The surface covered on this target, a YopX protein domain-containing protein, is made of strands and the loops between them. It exposes aromatic side chains, asparagines and a pair of neighbouring aspartates.

Target sequence: MKPKKGMYVRFKGNNGTQYIGKIVNINEFRELFFKYAVQVNWCDDYVFIGDHKIVSKPSFNLIDLIEVGDYVNGQQVKQISKGDGYYYLFNDCYDGITLHIIAGKDVDGYTKPIESIVTKEQFETMKYVVERDK

The binder is an 82-residue minibinder with three helices, starting as: MSDDRDDRDRRREARFARAQGYMRVIEKLFKENGLTREEQLEISDEADRELVRRNPNYKVNTAKDFPIYFELFLELIDERLR

This is the structural model for those sequences.
């Protein structure tokens, strides 16, 4: 399926960090690396990317772009469960007994929306690493 | 207040339109000089690396930075034709 305006995209920046944004324009006649204009909420300008910067298939559904290790709603995703008409993002897998739902949608109704995402790669570039003794 | 946000949006769209103009010129140069898609991607990657080298905080390619990209593309195209 071809990327379309309004789809979300996970893409690599110039430093290898991965970001999520929304495709706001496509030049369908281009064979160049600047085919897509992407809006992100941490930059006032549109970001330009080509197909080679796209990490995974763009989607109208944010869940399709989320990876284990990402931070969603402020919590690290430890496990993803999804299927036809449902998804769950879990924070903990303590012995497989207790799982805490970070966000999800079930087949019968909506439970918790995805409100914020920080990719695991973004987190690595932003965190303050405290030096410690050996 | 509302007008300030509309002015910001208008300026962003103007920068976007200008970047589209630069892209059109670059595409024409690639075509006129017979550069393959692979060569075009190599030039793009080289330009990305050069911009990161000049500014280690350069994270993404934006419409604001495209005039600098344009200059780099001209240089890199010339190098390949020489």
């Amino acid at each position: 399926m071809k990327p379309k305006k309004g789809m979300y995209v996970r893409f690599k920046g110039n430093n290898g960090t991965q970001y999520i944004g929304k495709i706001v324009n496509i030049n369908e006649f281009r064979e160049l690396f600047f085919k897509y204009a992407v809006q992100v909420n941490w930059c006032d300008d549109y970001v330009f990317i080509g197909d080679h910067k796209i990490v995974s298939k763009p989607s109208f559904n944010l869940i399709d772009l989320i990876e284990v290790g990402d931070y969603v709603n402020g919590q690290q995703v430890k496990q993803i469960s999804k299927g036809d008409g449902y998804y769950y993002l879990f924070n903990d897998c303590y012995d497989g007994i207790t799982l805490h739902i970070i966000a999800g949608k079930d087949v019968d109704g909506y439970t918790k929306p995805i409100e914020s995402i920080v990719t695991k790669e973004q987190f690595e570039t932003m965190k303050y690493v405290v030096e410690r003794d050996k | 207040m509302s007008d300030d946000r509309d002015d910001r949006d208008r300026r962003r769209e103007a920068r976007f339109a200008r970047a589209q103009g630069y892209m059109r010129v670059i595409e024409k140069l690639f075509k006129e000089n017979g550069l393959t898609r692979e060569e075009q991607l190599e030039i793009s990657d080289e330009a990305d690396r050069e911009l990161v080298r000049r500014n280690p905080n350069y994270k993404v390619n934006t419409a604001k930075d495209f005039p600098i990209y344009f200059e780099l593309f001209l240089e890199l195209i010339d190098e390949r034709l020489r």

Every effect on binding described here comes from computation, as does every structure, and none is measured. Each step makes substitutions in the parent, the best binder so far.

Step 1 is Phe16→Tyr/Arg37→Glu. Phe16, in helix 1, lies against target Asn25, Ala37, Tyr46 and Phe48, while Arg37, in helix 2, forms a salt bridge with target Glu31. Would this variant outcompete the parent for the target?

Result: Yes, it is predicted to, and it becomes the parent. Tyr16 keeps the ring's contacts and adds a hydrogen bond to target Asn27, while Glu37 rests on target Leu32. A hydroxyl plausibly suits this polar rim, though either substitution could be responsible.

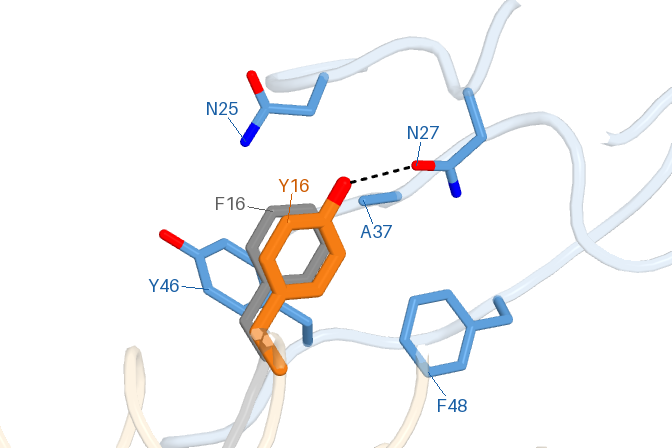
Phe16→Tyr, with the old side chain gray, the new one orange, and target Asn25, Asn27, Ala37, Tyr46 and Phe48 blue. In every panel, a dashed line is a polar contact in that particular model; the description keeps to bonds found in a majority of the models.

Step 2 is Glu13→Asp/Thr62→Val. Glu13, in helix 1, leans on and hydrogen-bonds to target Tyr46, and loop residue Thr62 touches target Asp45. Does the variant clear the bar of being at least as good as the parent?

Result: Yes, it is a predicted match, but a tie leaves the parent in place. Asp13 keeps the hydrogen bond and Val62 the contact, so these similar side chains seem adequate substitutes.

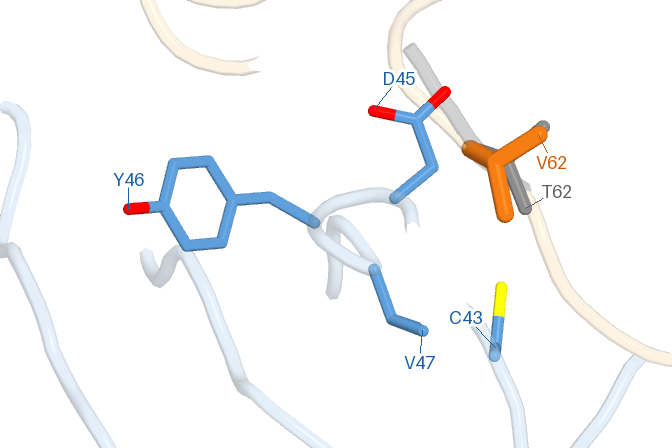
Thr62→Val beside target Cys43, Asp45, Tyr46 and Val47.

Step 3 is Arg12→Lys/Tyr58→Arg. Arg12, in helix 1, pairs with the charge of target Asp44 and lies along Asp45 and Tyr46. Loop residue Tyr58 touches target Asn14. Would these substitutions make a poorer binder?

Result: No, it is modelled as about equally good, and the parent stays. Lys12 trades the salt bridge for a hydrogen bond to target Gln39, Arg58 only grazes Asn14, and binder Lys59 reaches target Trp42. Gains and losses may cancel.

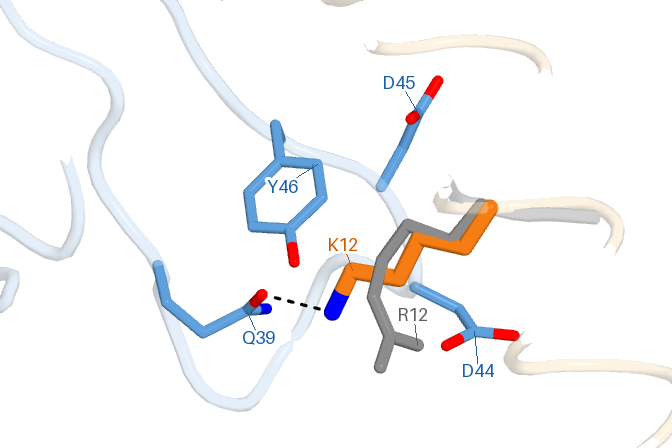
Arg12→Lys beside target Gln39, Asp44, Asp45 and Tyr46.

Step 4 is Ala63→Gly, at the start of helix 3. Ala63 shares a backbone hydrogen bond with target Tyr46 and sits against Phe48. Would the variant beat the parent to the target?

Result: No, it is expected to lose, and is dropped. Gly63 hardly meets the target, and binder Lys64 loses its backbone bond to target Asp45. Despite new contacts from helix 1, removing the methyl group probably costs packing and loosens this backbone.

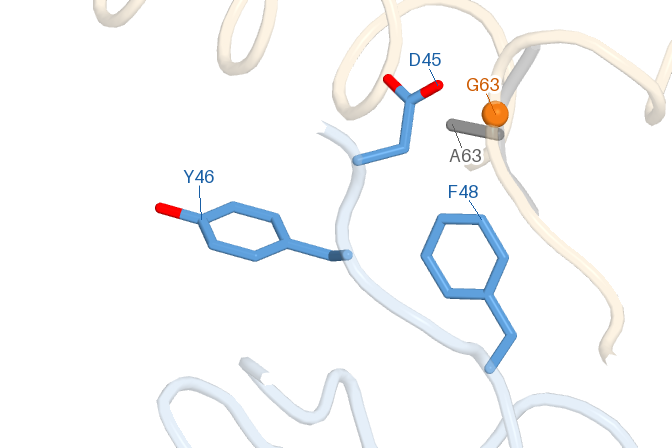
Ala63→Gly near target Asp45, Tyr46 and Phe48.

Step 5 is Ser44→His/Asp48→Gln, both in helix 2. Ser44 touches target Phe33, while Asp48 touches target Asn14 and forms a salt bridge with Lys53. Is the variant at least as good as the parent?

Result: Yes, it draws level in the prediction, so the parent stays. His44 adds contact with target Phe34 and a hydrogen bond to Glu31, and Gln48 bonds to target Asn14. These perhaps offset the lost salt bridge.

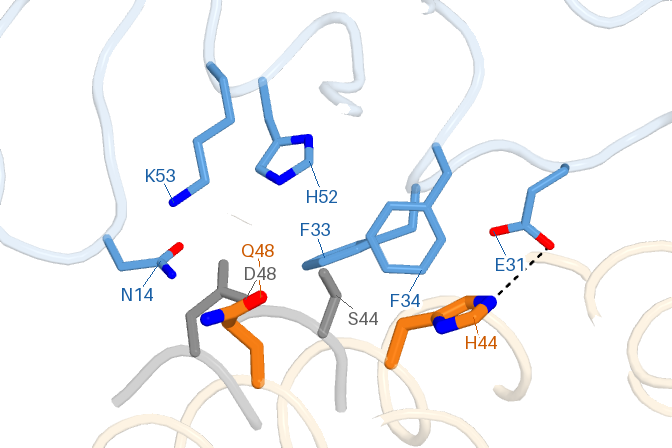
Ser44→His/Asp48→Gln with target Asn14, Glu31, Phe33, Phe34 and Lys53.

Step 6 is Leu41→Thr, in helix 2, where the leucine rests on target His52. Would the binder be poorer for it?

Result: No, computed binding is about as before, and the parent is kept. Thr41 merely brushes target Phe33, which suggests that the leucine's contact contributes little.

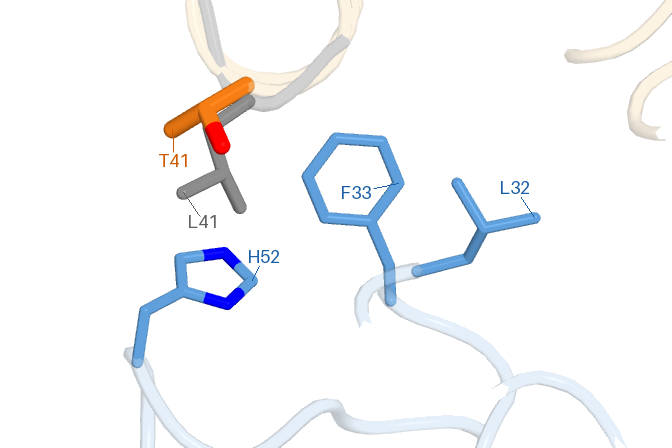
Leu41→Thr near target Leu32, Phe33 and His52.

Step 7 is Tyr16→Asn. The tyrosine covers target Asn25, Ala37, Tyr46 and Phe48 and bonds to Asn27. Would this variant outcompete the parent?

Result: No, it is predicted to lose, so Tyr16 stays. Asn16 reaches only target Tyr46 and Phe48, and binder Ala63 loses its hold on those same residues. A small polar side chain apparently cannot replace a broad ring here.

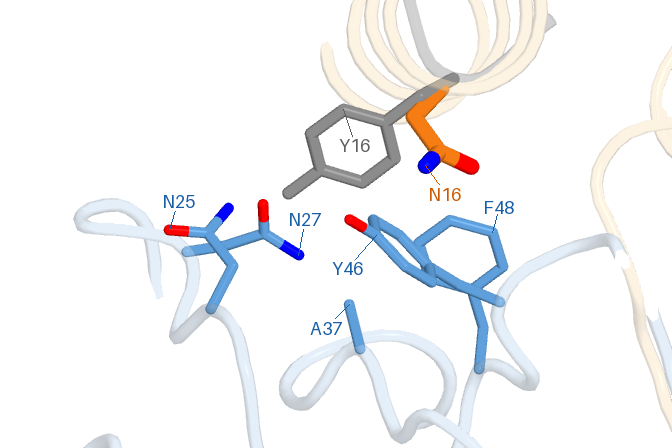
Tyr16→Asn among target Asn25, Asn27, Ala37, Tyr46 and Phe48.

Step 8 is Met23→Ile, in helix 1, where the methionine lies against target Phe34 and Phe48. Does the variant meet the parent's standard?

Result: No, its predicted binding falls short, and it is set aside. Ile23 touches the same rings, while binder Arg24 loses contact with target Phe29. The branched side chain may fit differently in this parent, but the contacts explain little.

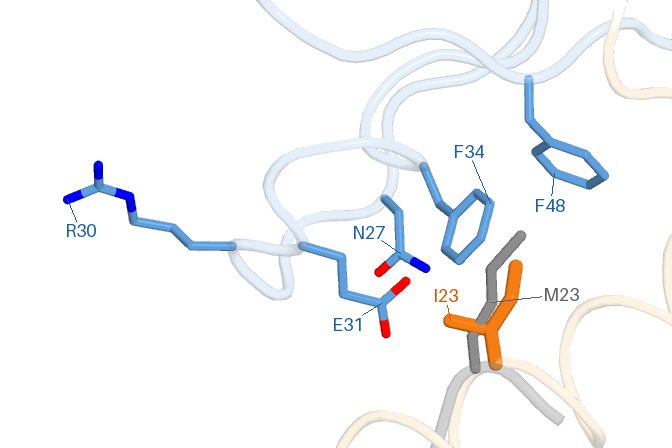
Met23→Ile with target Asn27, Arg30, Phe34 and Phe48.

Step 9 is Phe66→Met, in helix 3, where the ring also meets target Phe34 and Phe48. Suppose it were present: would this become a poorer binder?

Result: No, a better one by prediction, and it becomes the parent. Met66 keeps both partners, and binder Asn61 now touches target Phe34. A flexible hydrophobic chain may settle against these rings more easily than another rigid ring does.

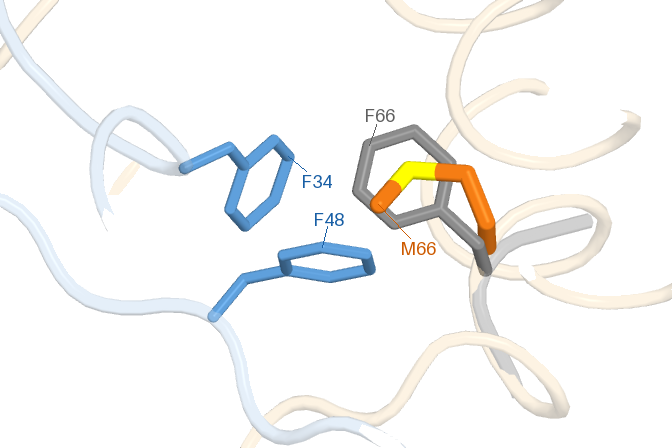
Phe66→Met beside target Phe34 and Phe48.

Step 10 is Glu27→Ala, in helix 1. In the current parent, Glu27 forms a salt bridge with target Arg30. Would the variant win a contest for the target?

Result: Plausibly not; the models look evenly matched, and the parent stays. The bridge disappears, as do hydrogen bonds from binder Tyr16 and Gln20 to target Asn27, so these polar links seem dispensable.

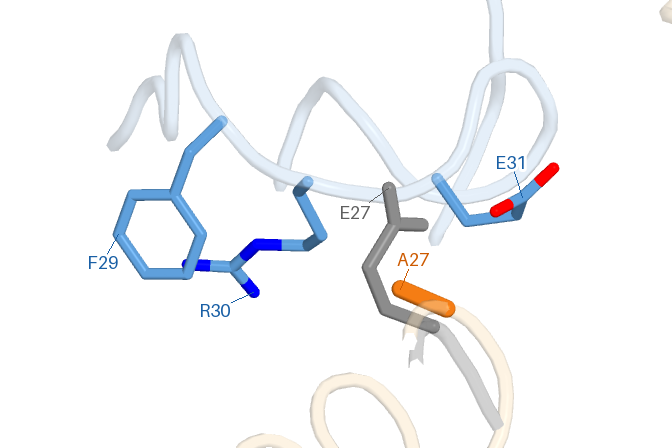
Glu27→Ala near target Phe29, Arg30 and Glu31.

Step 11 is Met23→Ile/Glu37→Asp/Lys59→Ile/Tyr69→His. Met23 now touches target Phe29, Arg30, Phe34 and Phe48, and Glu37 touches target Leu32. Loop residue Lys59 shares a backbone bond with target Asn14 and meets Tyr19, while Tyr69, in helix 3, rests on target Phe34. Does this variant clear the bar set by the parent?

Result: Yes, it is predicted to surpass it, and all four substitutions carry forward. Ile59 keeps the old contacts and adds target Asn15 and Trp42, while the other three keep their partners. Hydrophobic contact with the tryptophan is a plausible contributor, but nothing isolates it. Ile23, unfavourable alone in step 8, may be outweighed here or fit better in its new surroundings.

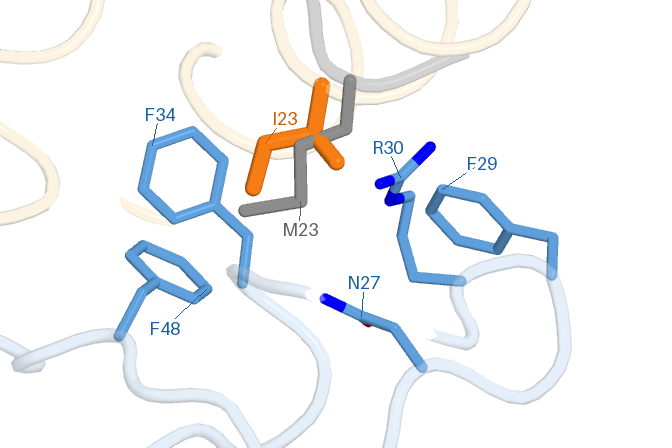
Met23→Ile with target Phe29, Arg30, Phe34 and Phe48.

Step 12 is Ile26→Val/Asn61→Thr. Ile26, in helix 1, touches target Phe33. Loop residue Asn61 hydrogen-bonds to target Asn14, touches Phe34 and pairs its backbone with that of Phe48. Would the binder become poorer?

Result: Yes, it is modelled as poorer, and the parent stays. Both new residues keep the same partners, so the contacts offer no clear explanation. The shorter side chains may simply fit less snugly.

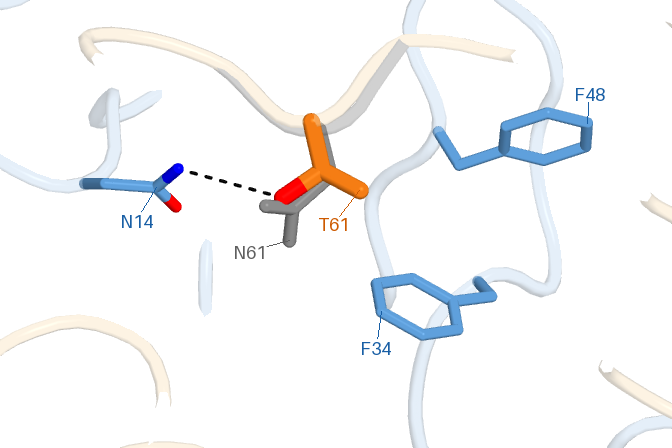
Asn61→Thr beside target Asn14, Phe34 and Phe48.

Step 13 is Arg24→Lys/Lys64→Arg. Arg24, in helix 1, lies on target Phe29, and Lys64, in helix 3, bonds through its backbone to target Asp45. Would this variant outcompete the parent?

Result: Probably not; they are predicted to be evenly matched, and the parent is kept. Both contacts persist, likely because neither depends on which positive group ends the side chain.

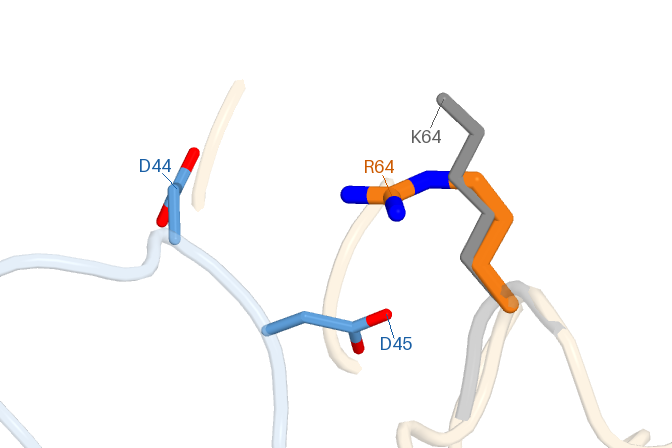
Lys64→Arg near target Asp44 and Asp45.

Step 14 is Glu13→Phe/Val60→Ile. Glu13 bonds to target Tyr46, and loop residue Val60 nestles among target Tyr19, Trp42 and Val47. Is the variant at least the parent's equal?

Result: No, it is computed to fall short, and is dropped. Phe13 finds no lasting contact, while Ile60 keeps the valine's partners and adds target Cys43. The cost could lie in the lost hydrogen bond, in crowding by the larger isoleucine, or in both.

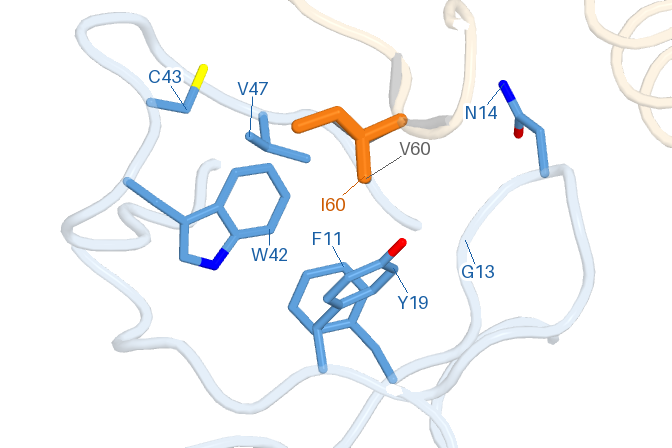
Val60→Ile among target Tyr19, Trp42, Cys43 and Val47.

Step 15 is Arg15→Phe/Asp48→Asn. Arg15, in helix 1, bonds to the backbone of target Asp44 and forms a salt bridge with Asp45. Asp48 pairs with target Lys53 and touches Asn14. Would these substitutions leave a poorer binder?

Result: Yes, a far poorer one in the prediction, so the parent stays. Phe15 has no stable partner, Asn48 only skims target Asn14, and binder Arg8 and Arg12 lose their bridges to target Asp44. Since step 5 tolerates losing the Lys53 bridge, suspicion falls on the broken charge pairing at the acidic loop, though Arg15 is not tested alone.

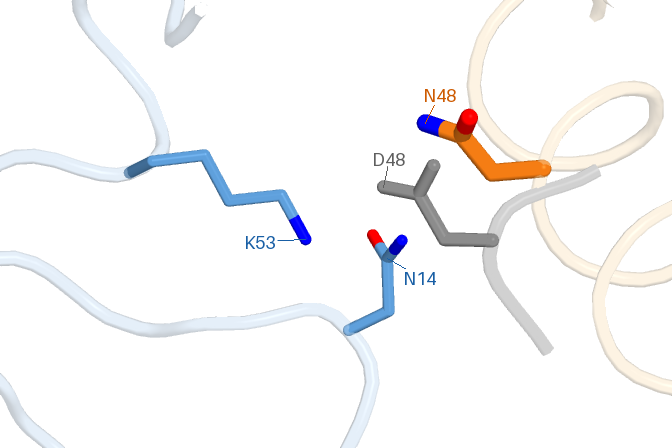
Asp48→Asn with target Asn14 and Lys53.

Step 16 is Arg12→Lys by itself. Arg12 still bridges to target Asp44 and lies along Asp45 and Tyr46. Would the variant beat the parent to the target?

Result: Plausibly not; the prediction is a tie, and Arg12 stays. Lys12 keeps the packing without the salt bridge, which suggests that this bridge is expendable while neighbouring arginines still engage the loop.

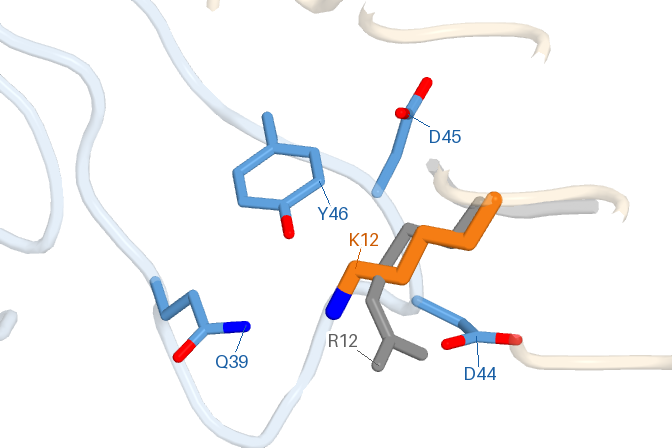
Arg12→Lys near target Gln39, Asp44, Asp45 and Tyr46.

Step 17 is Tyr16→His/Arg24→Leu/Val52→Phe/Phe73→Leu. Tyr16 now bonds to target Asn25 while covering Ala37, Tyr46 and Phe48, and Arg24 touches target Phe29. Val52, in helix 2, meets target Asn14, and Phe73, in helix 3, spans target Phe33 and Phe34. Does this variant measure up to the parent?

Result: No, it is predicted to fall far short, and is dropped. His16 loses target Asn25 and Ala37, and Leu73 loses target Phe34. Leu24 keeps its partner, and Phe52 adds target Asn15. Reduced aromatic coverage is a likely cause, echoing step 7, but no single substitution can be blamed.

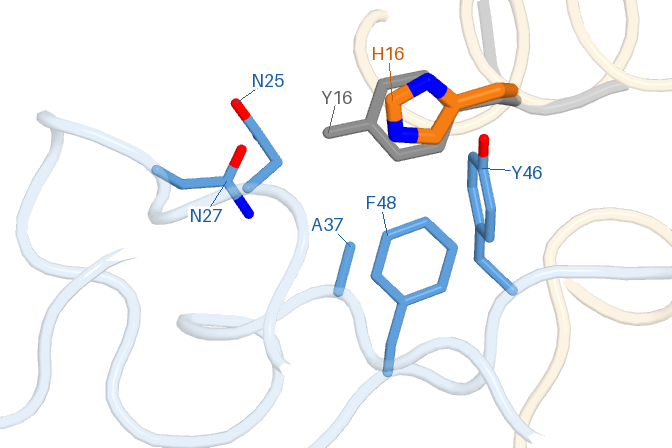
Tyr16→His among target Asn25, Asn27, Ala37, Tyr46 and Phe48.

The best design overall comes from step 11. It carries Phe16→Tyr/Met23→Ile/Arg37→Asp/Lys59→Ile/Phe66→Met/Tyr69→His and is predicted to bind far better than the start, with a confidently modelled interface.

Final sequence: MSDDRDDRDRRREARYARAQGYIRVIEKLFKENGLTDEEQLEISDEADRELVRRNPNYIVNTAKDMPIHFELFLELIDERLR

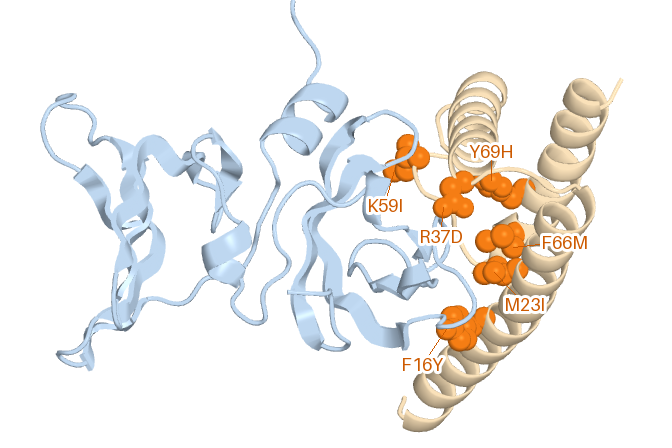
The final complex, with the target pale blue, the binder pale orange and side chains that differ from the start as orange spheres.

The predictions favor a binder that covers target Phe33, Phe34, Tyr46 and Phe48 with well-fitted hydrophobic side chains. On the binder, that means a large ring such as tyrosine at 16, methionine rather than phenylalanine at 66, an aliphatic side chain at 23, and probably phenylalanine at 73. They also favor backbone hydrogen bonds from binder positions 59, 61, 63 and 64, with Ile59 and Val60 against target Tyr19 and Trp42. Positive charge on helix 1, probably Arg15 above all, suits target Asp44 and Asp45.

Binder positions 12, 27, 41 and 62 appear to tolerate the substitutions tried. The predictions argue against a small side chain at 16 and glycine at 63. Less certainly, because the substitutions come in pairs, they also discourage phenylalanine at 13 or 15 and changing the size of binder Ile26, Val60 or Asn61.